Reading a minibinder interface, change by change

The target is the delta subunit of a bacterial 2-oxoglutarate ferredoxin oxidoreductase. Its site takes in a cysteine-rich loop, a short helix followed by a proline-containing loop, and the edge of a strand. Our binder, 94 residues long, meets it with two helices.

Target sequence: MKAEIFLKSERCKGCGICVAFCPKKVLAIDALGRCSIVNPDECIACGQCELRCPDYAIFVDKKKVAK

Starting binder: SPEMKRRFRESFERLGETVREILREIAAEGGDEEEALRQMEKFFEVHLTAREFLGVSREDIRRMANDMLDFLKELGFSDEVIEKLKRKHREILN

Every structure and outcome here is a computer's prediction, with no laboratory measurement behind it. Each round changes the parent, meaning the best design so far, and is judged against it.

In round 1, binder M4, on the first helix, rests on target C15 and G16, while F43, on the second, makes a backbone hydrogen bond with target Y56. Is binding diminished in the M4->F/F43->E variant?

Prediction: No, it is essentially undiminished. Both replacements keep those contacts, perhaps because neither contact demands a particular side chain. The parent stays.

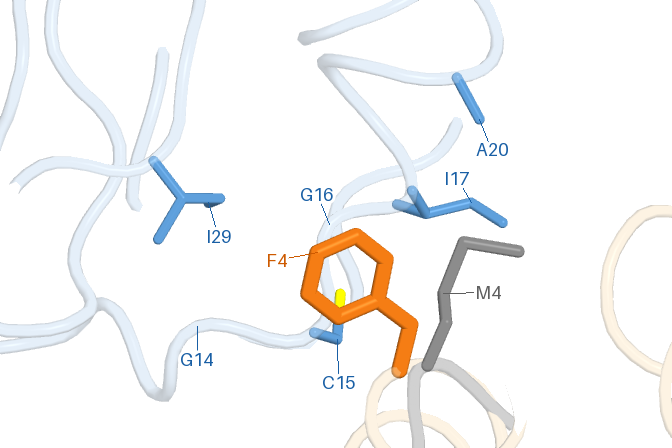
M4->F near target C15 and G16, with the old side chain gray, the new one orange and target residues blue. Dashes in these pictures mark polar contacts in a single prediction; the discussion ignores those that don't recur across predictions.

Binder K42, on the second helix, lies against target E50, L51 and Y56. Can you tell how binding shifts, if at all, with K42->N?

Prediction: It hardly shifts. Asparagine hydrogen-bonds to Y56 and the backbone of E50 and L51, but binder F43 loses its bond to Y56, so gains and losses may cancel. We keep the parent.

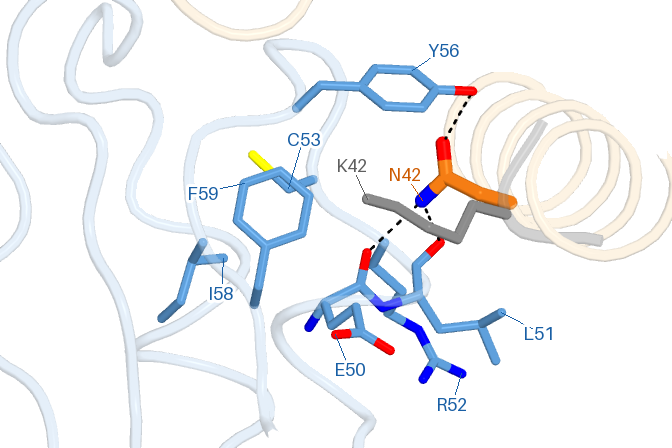
K42->N beside target E50, L51 and Y56.

Binder R38, also on the second helix, forms a salt bridge with target E50. Would R38->Q strengthen the grip?

Prediction: No, binding stays roughly where it was. Glutamine finds no lasting contact, suggesting that this bridge contributes little to the starting design, which remains the parent.

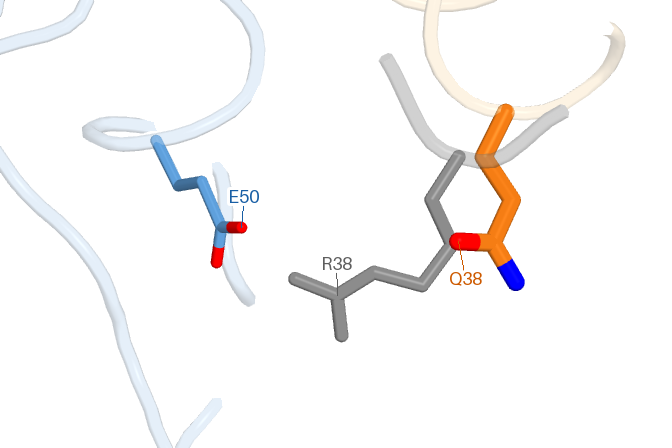
R38->Q near target E50.

Binder R7, on the first helix, touches target G14 and C15; Q39, on the second, meets target Y56 through packing and a backbone hydrogen bond. Does R7->W/Q39->Y make the binder stickier?

Prediction: No, less sticky, and we discard it. The model cannot place this variant reliably, so contacts offer no explanation.

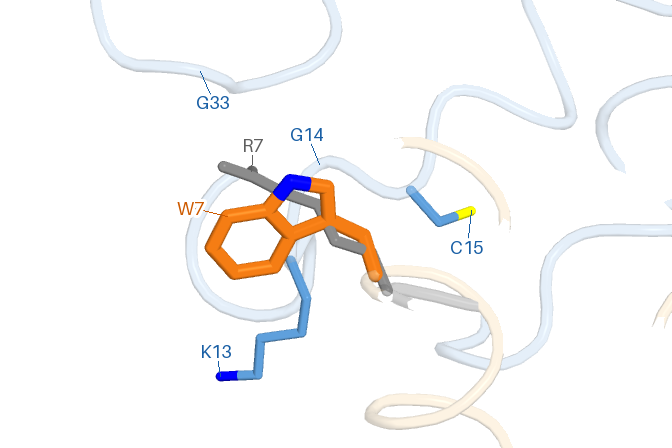
R7->W near target K13, G14 and C15.

Round 5 pairs binder R7, still against target G14 and C15, with second-helix V46, which sits on target R52 and P54. Is binding diminished by R7->L/V46->M?

Prediction: No, it is about the same. Leucine retains C15 and the longer methionine also reaches C53 and Y56, but binder L15 loses P54 and Y56, possibly an even trade. The parent stands.

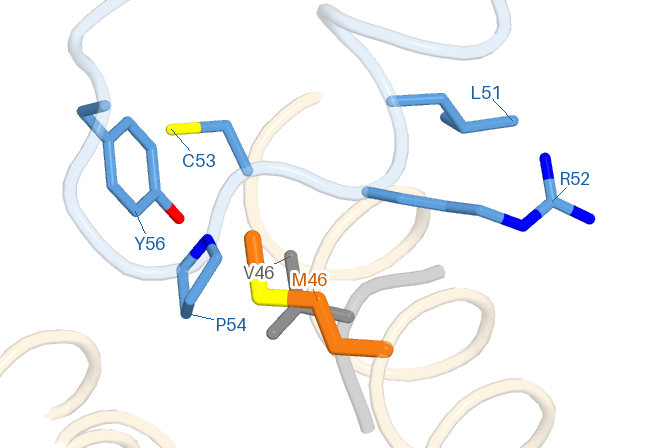
V46->M among target R52, C53, P54 and Y56.

Binder Q39 and K42 both touch target Y56, and K42 also meets E50 and L51. How does binding shift, if at all, with Q39->T/K42->N?

Prediction: It shifts upward, giving a new parent. Threonine preserves the Y56 contacts, and asparagine hydrogen-bonds to Y56 and the E50 and L51 backbone. Binder R7 gains a bond to the backbone of target K13, while R38 reaches target V60 and D61. Since K42->N alone was neutral, T39 probably matters, by itself or in combination.

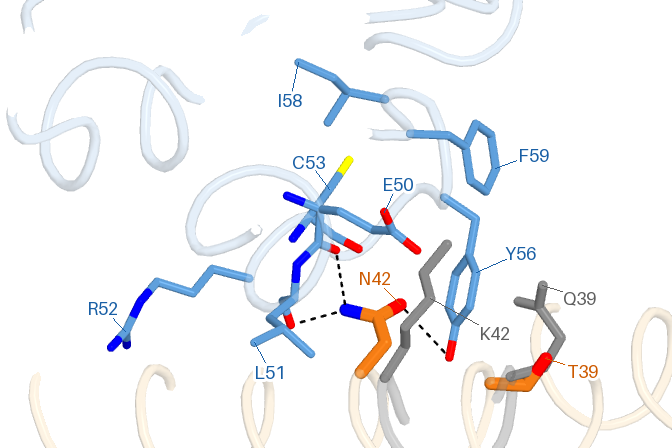
Q39->T/K42->N around target E50, L51 and Y56.

Binder F43 has its backbone hydrogen bond with target Y56; nearby E45 lies on target L51 and R52, forming a salt bridge with the latter. Would F43->Y/E45->Y strengthen the grip?

Prediction: Yes, it strengthens binding, and both changes carry forward. Y43 keeps the bond, and Y45 packs against L51 and R52 without the bridge, although binder R38 lets go of V60 and D61. A broad ring may suit those side chains, but we cannot divide the credit.

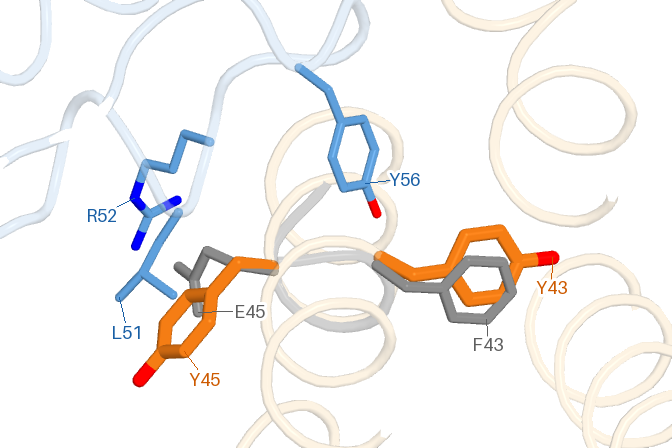
F43->Y/E45->Y beside target L51, R52 and Y56.

In this parent, binder R7 contacts target G14 and C15, while R38 only grazes target E50. Does R7->Y/R38->Y make it stickier?

Prediction: No, less sticky. Y7 keeps its neighbours and Y38 hydrogen-bonds to E50, but binder N42 loses a bond to the backbone of target C53. The rings might disturb the seating, though the contacts explain little. We drop both.

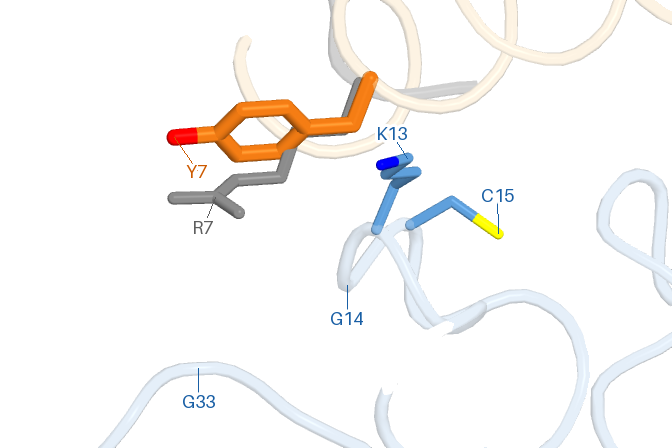
R7->Y near target G14 and C15.

On the first helix, binder F8 nestles against target C15, I17 and P54; S11 touches P54 and hydrogen-bonds to target D55. Is binding diminished with F8->Y/S11->D?

Prediction: Yes, greatly, so the parent stays. Tyrosine keeps the packing and adds a bond to the R52 backbone, but aspartate puts a negative charge beside D55. Repulsion is a plausible cause, though the tyrosine could contribute.

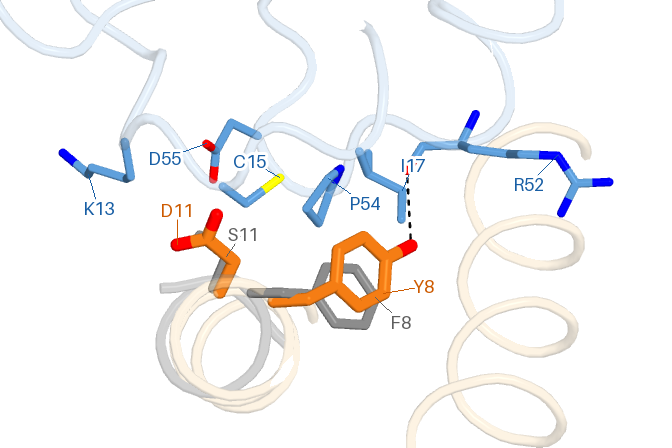
F8->Y/S11->D near target C15, I17, P54 and D55.

Round 10 takes F8, with those same neighbours, and binder N42, which touches target L51 and Y56 and hydrogen-bonds to the L51 and C53 backbone. Which way, if any, does F8->M/N42->G shift binding?

Prediction: It shifts sharply downward. Methionine holds only I17, and glycine scarcely reaches L51 or Y56. Lost packing and lost bonds probably both cost something, and glycine can loosen a helix. Neither is kept.

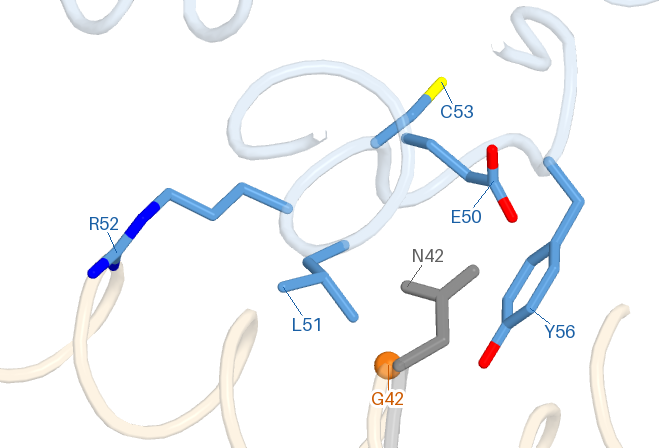
N42->G beside target L51, C53 and Y56.

Binder S11 bonds to target D55, and both it and L15, a turn along, touch target P54. Would S11->A/L15->Q strengthen the grip?

Prediction: No, it weakens the grip considerably. Alanine still meets P54 but has no hydroxyl for D55, while polar glutamine merely brushes the proline. Either loss could be responsible. The parent holds.

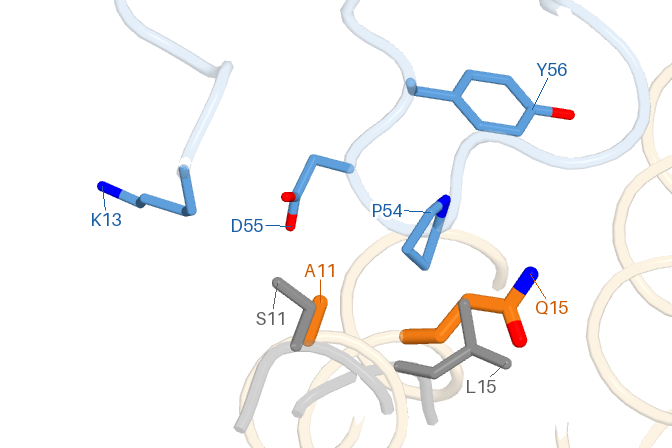
S11->A/L15->Q near target P54 and D55.

Now take binder S11 alone, with its target partners P54 and D55. Does S11->P make the binder stickier?

Prediction: No, less sticky, and it is set aside. Proline touches target K13, P54 and D55 without the hydrogen bond, and may strain the helix. Every replacement at 11 has lost that bond, suggesting it matters.

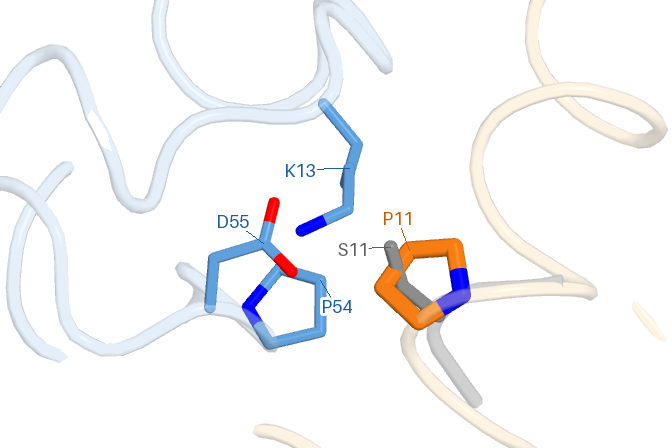
S11->P among target K13, P54 and D55.

Binder N42 bonds to the backbone of target L51 and C53, while F53, farther along the second helix, covers target I17 and F21. Is binding diminished by N42->Q/F53->V?

Prediction: No, it is roughly undiminished. Glutamine bonds to the E50 and C53 backbone, so either amide seems serviceable. Valine hardly reaches I17, but a new salt bridge from binder E52 to target R52 may compensate. The parent is unchanged.

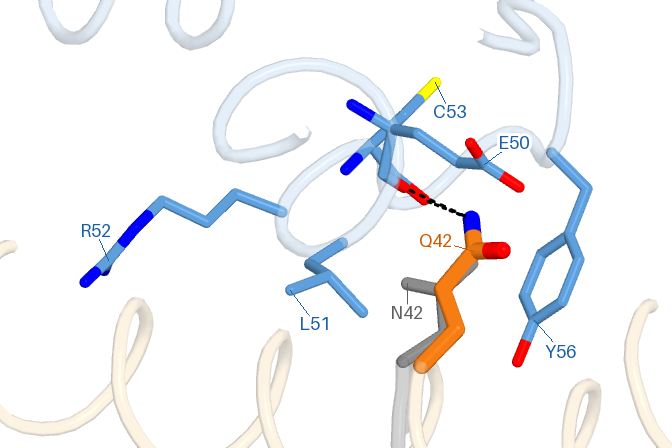
N42->Q beside target E50, L51, C53 and Y56.

Binder F8 sits against target C15, I17 and P54; T49, on the second helix, touches I17 and hydrogen-bonds to target R52. What shift, if any, comes with F8->L/T49->A?

Prediction: A steep one downward. Leucine misses P54, and alanine makes no persistent contact. Shrinking both probably leaves this hydrophobic patch poorly covered, and we retain neither.

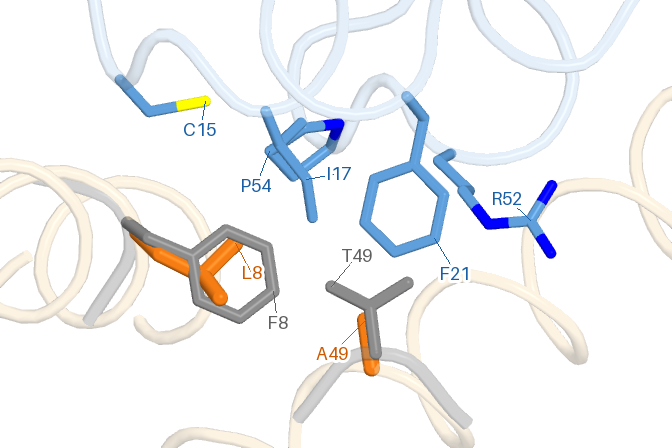
F8->L/T49->A near target I17, R52 and P54.

Consider binder T49 by itself, against target I17 and bonded to R52. Would T49->W strengthen the grip?

Prediction: Yes, it strengthens binding and becomes the parent. Tryptophan gives up the hydrogen bond but spans target I17, F21 and R52, and binder R38 regains the V60 backbone. The large ring likely covers nonpolar surface that threonine could not reach.

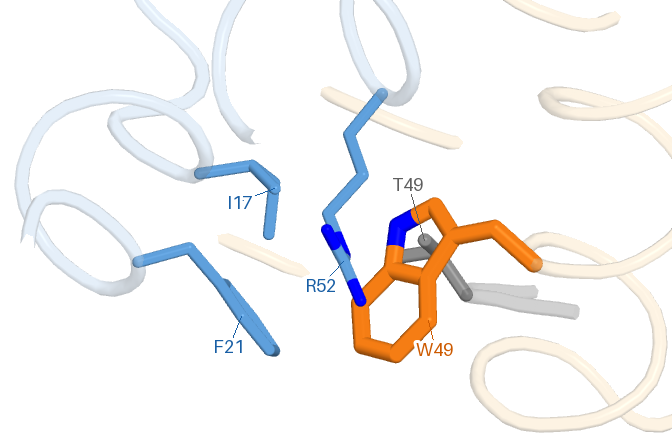
T49->W against target I17, F21 and R52.

Binder R7 now touches target C15 and bonds to the K13 backbone. R38 forms salt bridges with target E50 and D61 and bonds to the V60 backbone. Does R7->E/R38->Q make the binder stickier?

Prediction: No, far less sticky. Glutamate keeps only C15, and glutamine just skims E50. R38->Q was neutral earlier, so either the arginine matters more with its added partners or E7 does the damage. Both arginines stay.

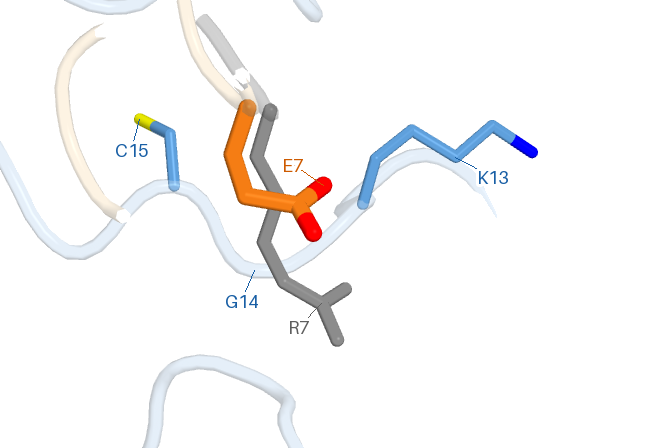
R7->E near target K13, G14 and C15.

Binder R7 has those same contacts, and its neighbour F8 rests on target C15 and P54. Is binding diminished in the R7->Q/F8->V variant?

Prediction: Yes, severely, and the parent stays. No trustworthy bound arrangement emerges, so we cannot trace the loss to particular contacts.

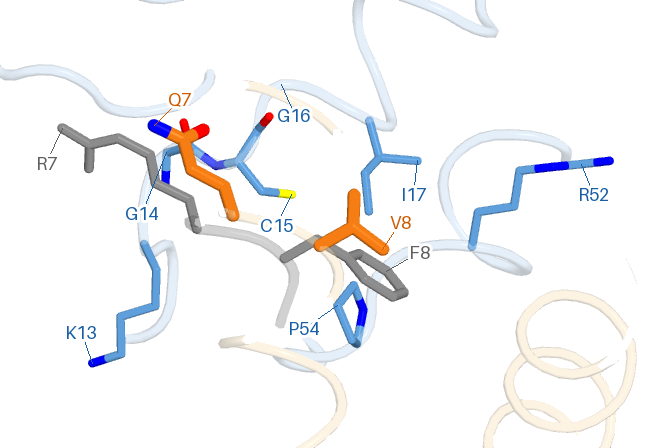
R7->Q/F8->V near target K13, C15 and P54.

Binder R38 holds target E50, V60 and D61, while Y45 lies over target L51 and R52 and hydrogen-bonds to R52. Can you say how binding shifts, if at all, with R38->M/Y45->R?

Prediction: It shifts far downward. Uncharged methionine keeps no stable contact, and the new arginine touches only L51. Lost salt bridges and a positive charge placed near target R52 could both hurt. We keep the parent.

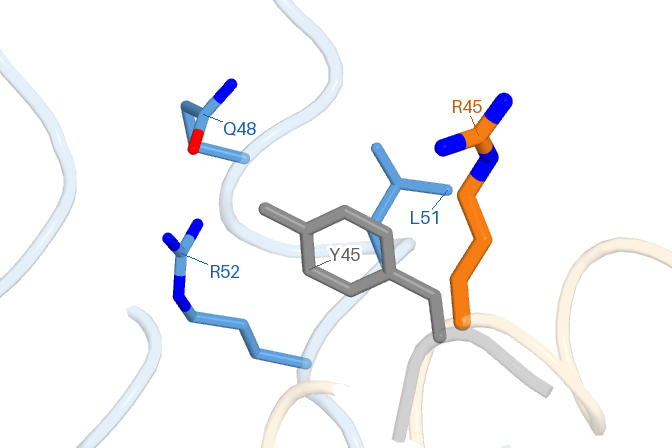
Y45->R near target Q48, L51 and R52.

Take binder F8 alone, between target C15 and P54. Would F8->V strengthen the grip?

Prediction: No, it weakens the grip greatly and is dropped. Valine reaches only C15, apparently too short to bridge the two loops. This change alone could account for the loss in round 17.

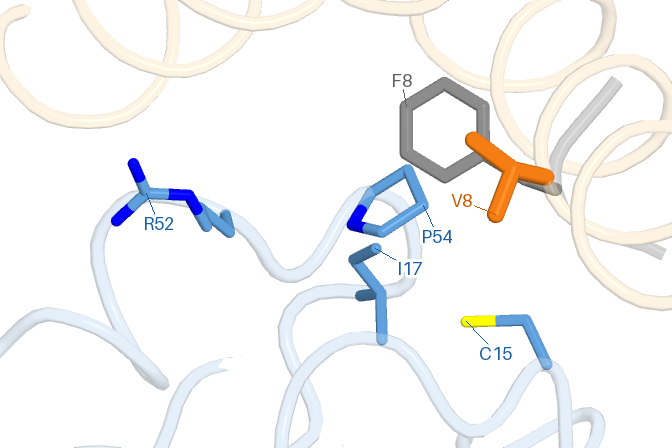
F8->V near target C15, I17 and P54.

The best design is therefore that of round 15, carrying Q39->T/K42->N/F43->Y/E45->Y/T49->W. It is predicted to bind far better than the start, with a confidently modelled interface.

Final binder: SPEMKRRFRESFERLGETVREILREIAAEGGDEEEALRTMENYFYVHLWAREFLGVSREDIRRMANDMLDFLKELGFSDEVIEKLKRKHREILN

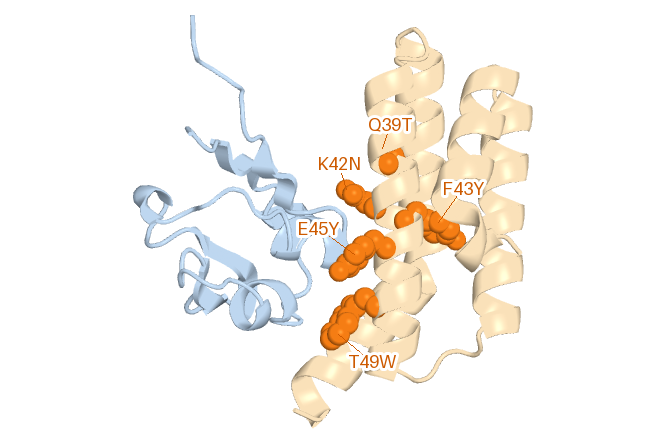
The whole final complex, with the target pale blue, the binder pale orange and side chains that differ from the start as orange spheres.

So what does this target want? On the binder's first helix, the predictions favor phenylalanine at 8, spanning target C15 and P54, and serine at 11, bonding to target D55. Nonpolar binder L15, V19 and I22 gather around target Y56.

On the second helix, they favor tryptophan at 49 over target I17, F21 and R52, and an amide at 42 near target E50 and Y56. Binder T39, Y43 and Y45 belong to improving pairs, so their individual worth is uncertain. Arginines at 7 and 38, replaceable early, look worth keeping once they engage the target's K13 backbone and acidic E50 and D61.

The predictions argue against shrinking binder F8 or putting proline at 11. With less certainty, since these changes came in pairs, they also discourage an acid beside target D55, a base beside target R52, an aromatic at binder 7, and stripping the side chain from 42 or 49.